The target was a rhodanese-like domain-containing protein from Pseudonocardiaceae. Its binding site combined helical surfaces with neighbouring loops, and the binder was an antibody Fv with a heavy chain (HC) and a light chain (LC).

Target sequence: MQVKEIDVDGFASARDGFEVLDVRSPEEFASGHVPGAVNVPLPGLGAVAGRFAGQRVFVICQSGGRSATAARTLTAAGADATSVAGGTAGWLESGRRVDTGL

Starting binder: VH: QVQLVQSGAEVKKPGASVKVSCKASGYTFTNYLFNWMRQAPGQGLEWMGWIFKPIRRTTYADKFQGRVTFTLDTSISTAYMELSRLRSDDTAVYYCARESLYDEKPFDEKWGQGTLVTVSS VL: DVVMTQSPLSLPVTLGQPASISCRSSQSLSLGPDLNSLHWYLQKPGQSPQLLIYLGSKRAWGVPDRFSGSGSGTDFTLKISRVEAEDVGVYYCMQSFSARYTFGQGTKLEIK

Here is the predicted structure of the unmutated complex.
Amino acid sequence: MQVKEIDVDGFASARDGFEVLDVRSPEEFASGHVPGAVNVPLPGLGAVAGRFAGQRVFVICQSGGRSATAARTLTAAGADATSVAGGTAGWLESGRRVDTGL
Amino acid sequence: QVQLVQSGAEVKKPGASVKVSCKASGYTFTNYLFNWMRQAPGQGLEWMGWIFKPIRRTTYADKFQGRVTFTLDTSISTAYMELSRLRSDDTAVYYCARESLYDEKPFDEKWGQGTLVTVSS
Amino acid sequence: DVVMTQSPLSLPVTLGQPASISCRSSQSLSLGPDLNSLHWYLQKPGQSPQLLIYLGSKRAWGVPDRFSGSGSGTDFTLKISRVEAEDVGVYYCMQSFSARYTFGQGTKLEIK
């Protein structure tokens, strides 16, 4: 299944002005997340995906698997969704800052 | 453990406004996603709209456009619905609900107890 | 808006017997294989509605396994394998596929 993808460096450059959806668990999100990300855990994403119709969004998880699934769900609901390959782990490896807490 | 407690019943005259409050307790008010519904006597559920502050979006059902406003006061964990230019067919029980489907425990979320608004002359 | 049509609107059932409620949408609610933005609620007499089934087939916390949801696309079914007295109330389907949510008309289940 083909989904739009961007690497961490490309994401960091392109994200300004667009929503970043973190589809990890609330506990994972609280332990460290991309600044400005909104937590929308994957198990419930389908119930709210329609709220992102017509919007460009970036989707991130820990390493890229869940965010690819999430991007497909959001695309089916009419969003312009792009998965961040490498996830939050890749973001941290690149030396970039995270926020903590919910 | 999350509870939504709504303000008490109100009696209003046609042309007035009503503001219903919905206070969340027992949970951090970090995800400001609320739906508002109403139910006229003997009738089914009717969706009025939602507010989702993290993406700064509010959506109202067409029939309420121009008459309804949703707001949030995060300092007291309270959502508000204000309906203006009331008419007799606005008599209903008004419900708030926090979207439970994207929390780790989606089953913990419930609807508020409802607020009866009666519009009569 | 997406129109949600339930049938039947009134459902008298004998205790211990199965019950089935249909919900049809005016457009597909599919988000992918076995994933649909269709939810079921129960409003017991005198109470606020409560979630039973979400995303077509997933049971909400604390919902007994005699409740099941199935279907896809535009046709959905809620089944109760053995109706109990506590199951009395009005059942609603609701879609959240669109940014503008809609409910079905409701199905009143009662013990005959």
């Amino acid at each position: 299944m083909q989904v739009k993808e961007i690497d961490v460096d490309g994401f960091a450059s392109a994200r300004d002005g667009f929503e970043v959806l973190d589809v990890r668990s609330p506990e994972e999100f609280a332990s460290g997340h991309v600044p400005g990300a909104v937590n929308v855990p994957l198990p419930g994403l389908g119930a709210v995906a329609g709220r992102f119709a017509g919007q460009r969004v970036f989707v991130i998880c820990q390493s890229g698997g869940r965010s690819a699934t999430a991007a497909r769900t959001l695309t089916a609901a009419g969003a312009d969704a792009t998965s961040v390959a490498g996830g939050t782990a890749g973001w941290l490896e690149s030396g970039r800052r995270v926020d903590t807490g919910l | 453990q999350v509870q939504l407690v709504q303000s008490g019943a109100e009696v209003k005259k046609p042309g007035a406004s009503v503001k219903v409050s919905c206070k969340a307790s027992g949970y951090t008010f970090t995800n400001y996603l609320f739906n508002w519904m109403r139910q006229a006597p003997g009738q089914g559920l009717e969706w009025m709209g939602w507010i989702f502050k993290p993406i700064r979006r509010t959506t109202y059902a067409d029939k309420f456009q121009g008459r309804v406003t949703f707001t949030l006061d995060t300092s007291i964990s309270t959502a508000y619905m204000e309906l203006s230019r009331l008419r007799s067919d606005d008599t209903a029980v008004y419900y708030c609900a926090r979207e439970s489907l994207y929390d780790e425990k989606p089953f913990d979320e419930k609807w508020g107890q409802g607020t009866l608004v009666t519009v009569s002359s | 808006d997406v129109v949600m049509t339930q049938s039947p609107l009134s459902l008298p059932v004998t205790l211990g017997q199965p019950a089935s409620i249909s919900c049809r949408s005016s457009q597909s609610l599919s988000l992918g294989p076995d994933l649909n933005s269709l939810h079921w609620y129960l409003q017991k007499p005198g109470q606020s509605p409560q979630l039973l089934i979400y995303l077509g087939s997933k049971r909400a916390w604390g919902v007994p396994d005699r409740f099941s949801g199935s279907g896809s696309g535009t046709d959905f079914t809620l089944k109760i394998s053995r109706v109990e007295a506590e199951d009395v109330g009005v059942y609603y389907c609701m879609q959240s596929f669109s940014a503008r949510y809609t409910f079905g008309q409701g199905t009143k289940l009662e013990i005959k």

All structures and binding outcomes here came from computational prediction, and none was measured. Residues are numbered sequentially along each chain. Each step edited the current lead, the best design up to that point.

## Step 1: LC S37A + LC Y101D

LC S37 in CDR-L1 hydrogen-bonded to the backbone of target G46, while LC Y101 in CDR-L3 lay against target R51 and hydrogen-bonded to it. Replacing both left predicted binding about the same. Alanine only grazed G46, but aspartate formed a salt bridge with R51, perhaps offsetting the lost contacts. Neither edit was kept.

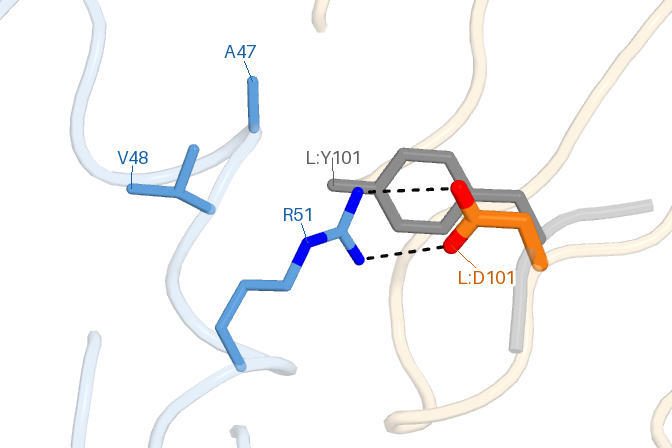
LC Y101D is shown with the old side chain gray, the new one orange, and target A47, V48 and R51 blue. Here and below, any dashes link polar atoms that lie close in one sampled model; the text follows the consensus of the predictions, so the two can differ.

## Step 2: HC P54R + LC L31H + LC S96Y

HC P54 touched target V38, LC L31 covered target G46, T73, A76 and A77, and LC S96 hydrogen-bonded to the backbone of target A47. The edits brought a large predicted loss and were dropped. No reliable binding pose emerged, so crowding by the larger side chains was only a possible explanation.

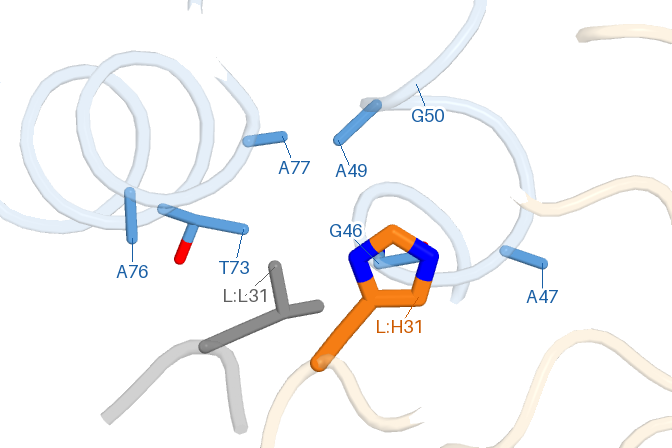
LC L31H is shown near target G46, T73, A76 and A77.

## Step 3: HC P106A + LC S98T

HC P106 in CDR-H3 had no consistent target contact, and LC S98 in CDR-L3 just brushed target G50. The pair was predicted to stabilize the complex and entered the current lead. Neither position gained contacts, although HC N31 acquired a hydrogen bond to the backbone of target N39. Any benefit was probably indirect, perhaps through loop shape.

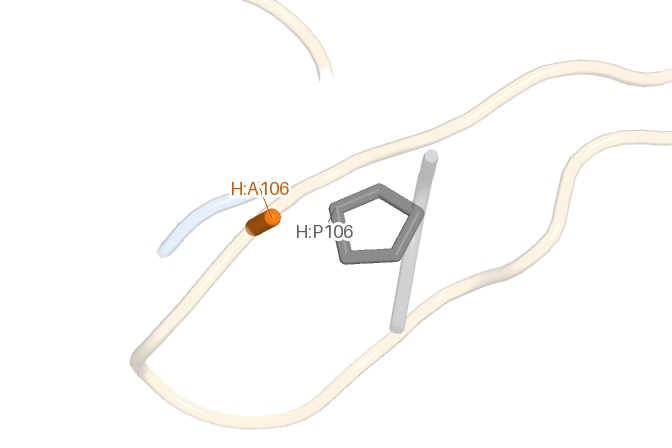
HC P106A is shown with the old binder overlaid on the new pose and no target residue near enough to draw.

## Step 4: HC T28I

HC T28 in CDR-H1 made glancing contact with target L102. Predicted binding was essentially unchanged with isoleucine, and the edit was set aside. The new side chain found no lasting partner, suggesting that it lay too far out for added hydrophobicity to matter.

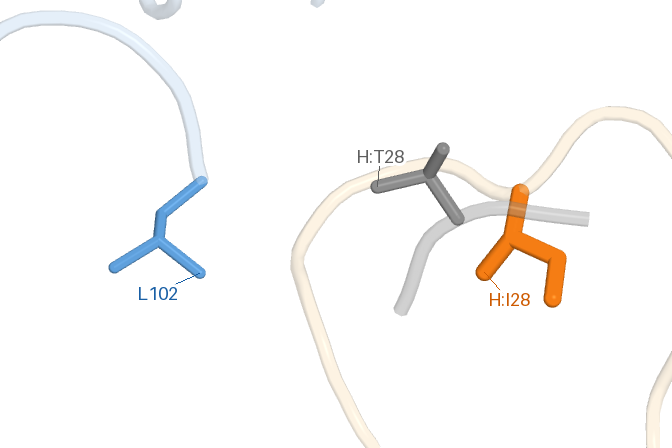
HC T28I is shown with target L102.

## Step 5: HC L101M + LC S96V

HC L101 in CDR-H3 rested on target V40 and P41, and LC S96 bonded to the backbone of target A47. There was no clear predicted gain or loss, so the current lead stood.

Methionine traded P41 for target V48, while valine, lacking a hydroxyl, simply packed against A47. HC F107 also left target G44, and LC S37 lost its bond to target G46. New packing may have balanced these losses.

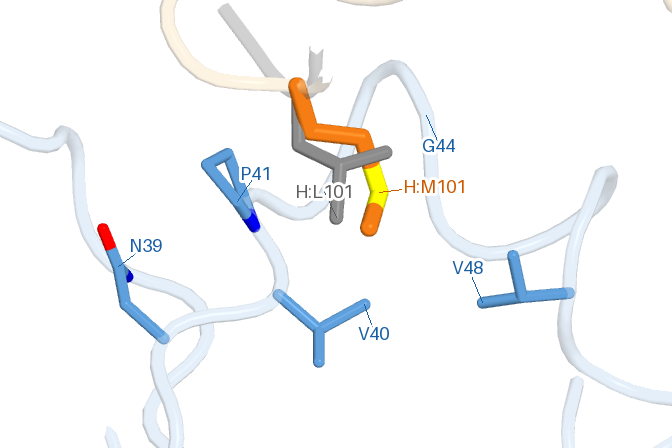
HC L101M is shown among target V40, P41 and V48.

## Step 6: HC I55L + HC L101I + LC L31F

HC I55 in CDR-H2 touched target E19, HC L101 met target V40 and P41, and LC L31 in CDR-L1 sat against target G46, T73, A76 and A77. This variant was expected to be a weaker binder and was discarded.

HC L55 added target F52, and HC I101 held only P41. LC F31 exchanged G46 and T73 for target A49, while LC L35 picked up T73. The rigid ring may have fitted this patch of small residues less well, but its effect was not isolated.

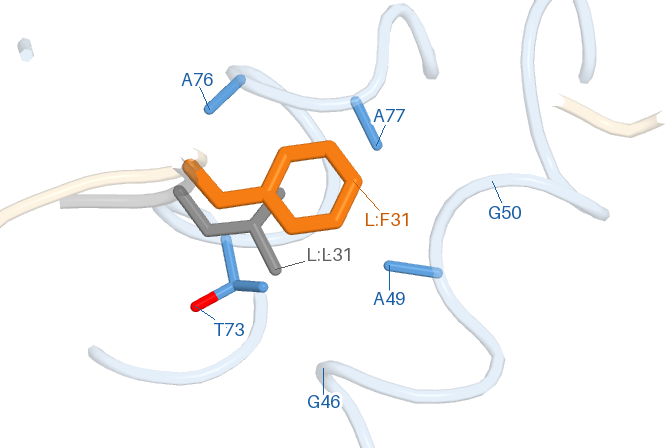
LC L31F is shown with target G46, A49, T73, A76 and A77.

## Step 7: HC L33Y + LC L55Y

HC L33 in CDR-H1 leaned on target R51, and LC L55 in CDR-L2 lay over target G46 and A47. With two tyrosines, predicted binding was far weaker, and both were rejected. The binder could not be placed with confidence. One or both rings may have been too bulky for surfaces that approached so closely.

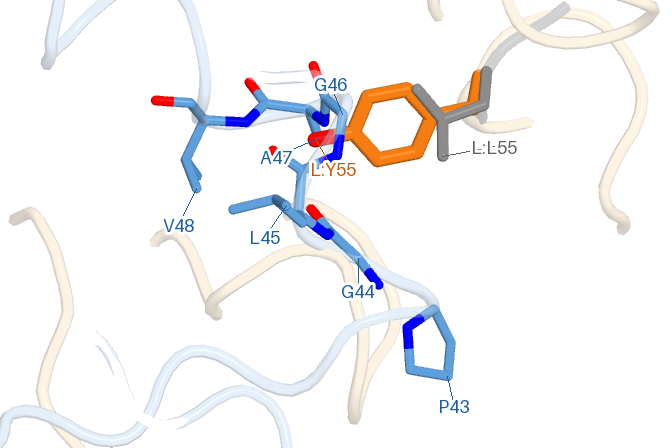
LC L55Y is overlaid on the earlier design's pose, near target P43, G46 and A47.

## Step 8: HC L101F

HC L101 still contacted target V40 and P41. Phenylalanine made little difference to predicted binding and was not adopted. It kept P41 and reached target P26 and G44 but gave up V40, while LC L55 lost target A47. The ring seemed to redistribute packing without improving it.

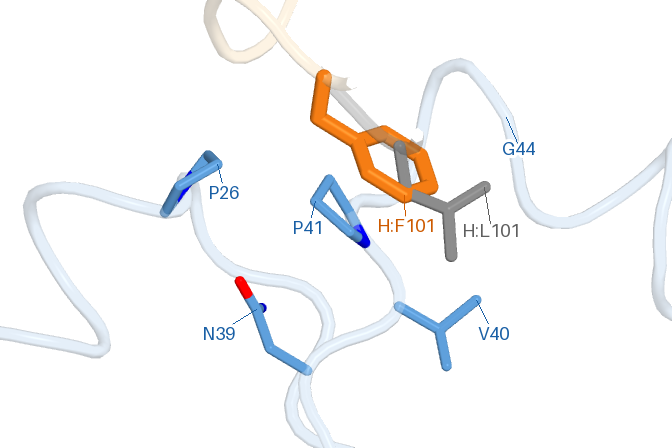
HC L101F is shown beside target P26, V40, P41 and G44.

## Step 9: LC L55V

LC L55 covered target G46 and A47. The valine variant was expected to be a comparable binder, leaving the current lead in place. Valine preserved both contacts, suggesting that a smaller aliphatic group sufficed. Elsewhere, HC R57 and HC Y102 gained contacts, while HC L101 lost target P41.

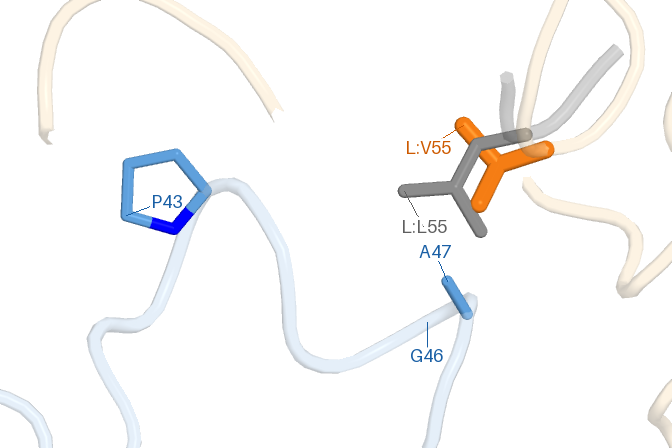
LC L55V is shown against target P43, G46 and A47.

## Step 10: HC L101I

The leucine touching target V40 and P41 became isoleucine, this time as a lone edit. The result was a predicted gain, and it was carried forward.

Isoleucine retained both contacts and added target G44, whereas methionine and phenylalanine had each surrendered one. Branching nearer the backbone may have seated the loop better. The wider interface also shifted: HC R57 and HC Y102 bonded to the backbones of target R51 and N39, respectively, and HC F52 met R51, while HC T30, N31 and L33 lost contacts. The same edit had appeared in step 6, where its companions apparently masked its value.

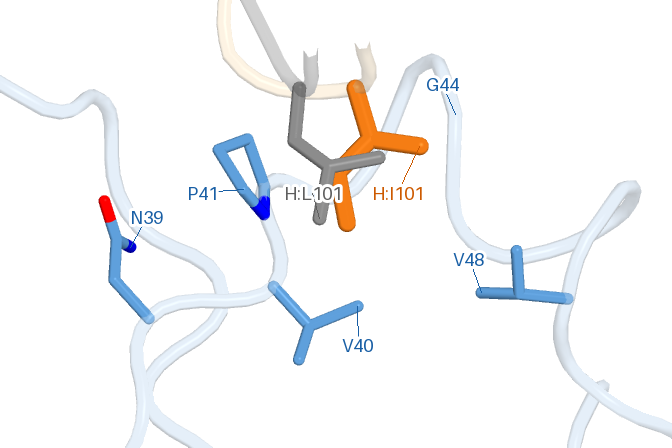
HC L101I is shown with target N39, V40, P41 and G44.

## Step 11: HC L33E + HC F52W + HC P54L

HC L33 now only skimmed target V48 and R51. In CDR-H2, HC F52 pressed on target R51 and F52, and HC P54 grazed target E19 and V38. Predicted binding was stronger, and all three edits joined the current lead.

Glutamate formed a salt bridge with R51 as HC E99 lost its own. Tryptophan kept the old ring's partners and extended across target V38, V40 and V48, while leucine settled against V38. Among other shifts, HC I101 left V40 and LC Y101 bonded to the backbone of target A47. Fuller coverage of the hydrophobic patch plausibly helped, though no single edit could be credited.

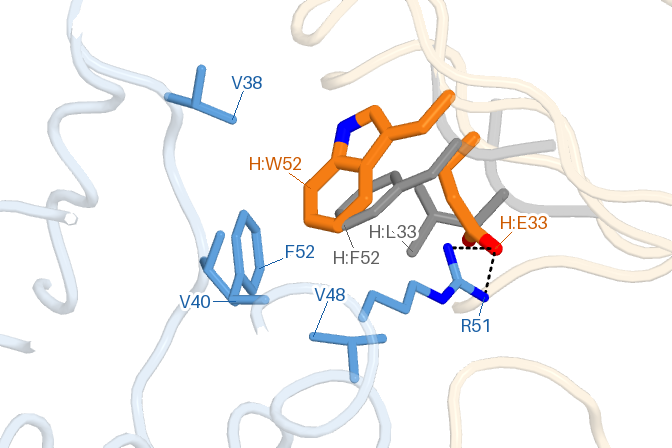
HC F52W + HC L33E are shown with target V38, V40, V48, R51 and F52.

## Step 12: HC W52F + LC S96N

HC W52 spanned target V38, V40, V48, R51 and F52, and LC S96 bonded to the backbone of target A47. The pair was predicted to destabilize the complex and was not retained.

Asparagine preserved the hydrogen bond, but phenylalanine lost the valines, and the salt bridge to R51 passed from HC E33 back to HC E99. This pointed toward the value of tryptophan's broader ring, without excluding a cost from asparagine.

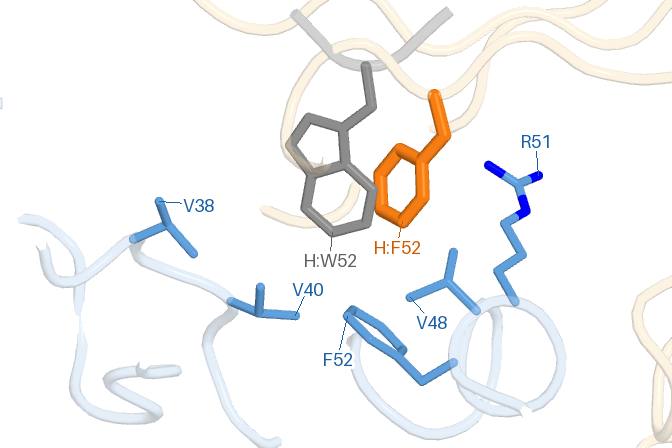
HC W52F is shown facing target V38, V40, V48, R51 and F52.

## Step 13: HC W50Q + HC I55R

In CDR-H2, HC W50 lay against target R51, and HC I55 contacted target E19, V38 and F52. The variant was expected to be a much weaker binder and was dropped.

Glutamine hydrogen-bonded to R51 and arginine formed a salt bridge with E19, but the original packing disappeared. HC W52 also lost target V48, and HC R57 lost its bond to R51. Polar groups must shed water to pair up, and these pairings probably could not repay the lost packing.

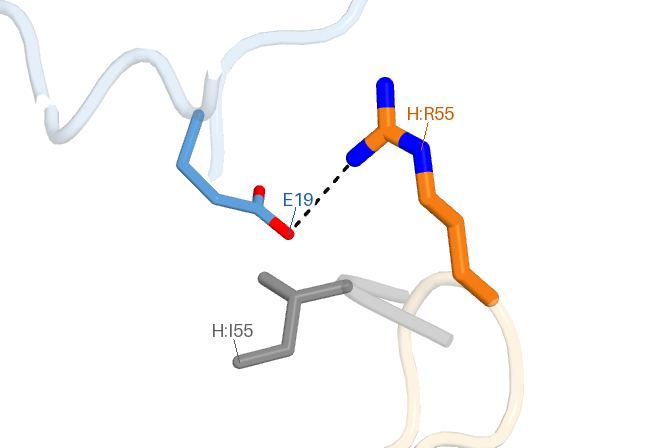
HC I55R is shown with target E19, the old binder overlaid on the new pose.

## Step 14: LC G32L

LC G32 in CDR-L1 had no persistent target contact. Predicted binding stayed about level with leucine, so glycine remained. The new side chain reached target R72, but this contact may have been too exposed to contribute much.

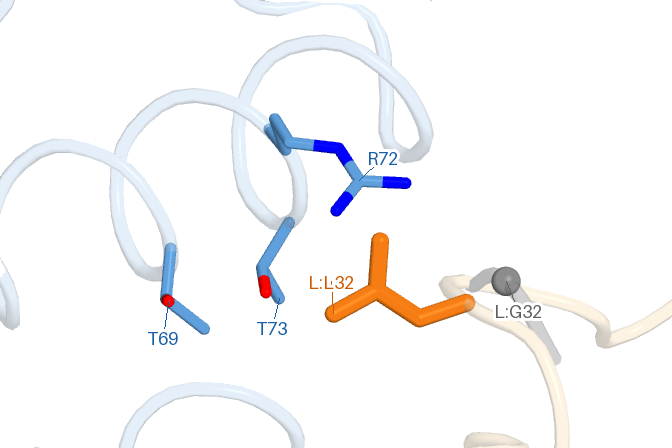
LC G32L is shown near target T69, R72 and T73.

## Step 15: LC L31S + LC L35D

LC L31 covered target G46, T73, A76 and A77, while nearby LC L35 lightly touched T73. The edits gave a predicted loss, and the current lead stood. LC S31 made a backbone hydrogen bond to T73, and aspartate found no stable partner. Uncovering the small-residue patch was a likely cost, and HC T30 and HC F107 lost packing as well.

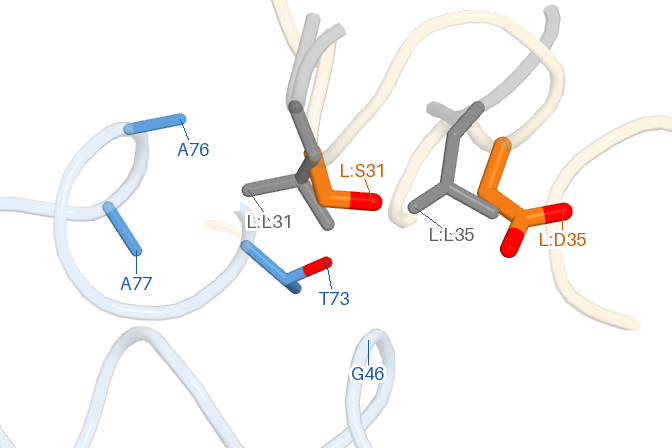
LC L31S + LC L35D are shown with target G46, T73, A76 and A77.

## The final design

The best design came from step 11 and carried HC L33E + HC F52W + HC P54L + HC L101I + HC P106A + LC S98T. Its interface was confidently modelled, and it was expected to be a far stronger binder than the start.

Final binder: VH: QVQLVQSGAEVKKPGASVKVSCKASGYTFTNYEFNWMRQAPGQGLEWMGWIWKLIRRTTYADKFQGRVTFTLDTSISTAYMELSRLRSDDTAVYYCARESIYDEKAFDEKWGQGTLVTVSS VL: DVVMTQSPLSLPVTLGQPASISCRSSQSLSLGPDLNSLHWYLQKPGQSPQLLIYLGSKRAWGVPDRFSGSGSGTDFTLKISRVEAEDVGVYYCMQSFTARYTFGQGTKLEIK

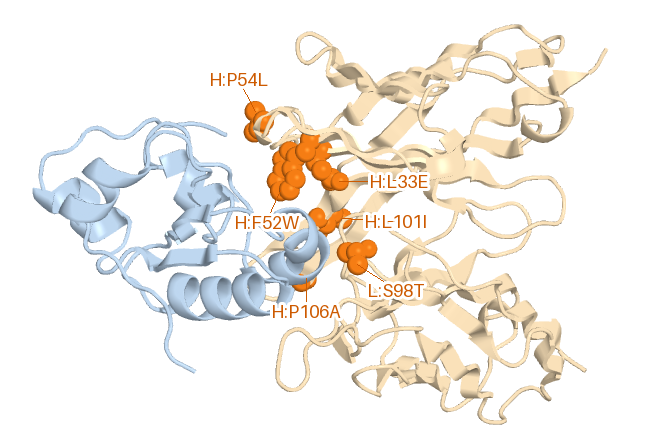
The final complex is shown with the target pale blue, the binder pale orange and side chains differing from the start as orange spheres.

## What the target wanted

The predictions favored broad hydrophobic coverage of target V38, V40, V48 and F52, with tryptophan at HC 52 and aliphatic residues at HC 54 and 55. Target R51 was best surrounded by mixed chemistry: aromatic packing from HC W50 and W52, a salt bridge from HC E33, and hydrogen bonds from LC Y101 and HC R57. In CDR-H3, isoleucine was preferred at HC 101, and HC P106A was favored together with LC S98T.

On the light chain, the predictions favored leucine at LC 31 over target G46, T73, A76 and A77, with leucine or valine at LC 55. Serines at LC 37 and 96 bonded to the target backbone, though those bonds could be traded for other contacts.

The combinations to avoid, according to the predictions, put rings in place of the leucines at LC 31, LC 55 and HC 33, or exchanged packing for polar contacts at HC 50, HC 55 and LC 31. Extra hydrophobic bulk at the rim, at HC 28 or LC 32, offered no predicted gain.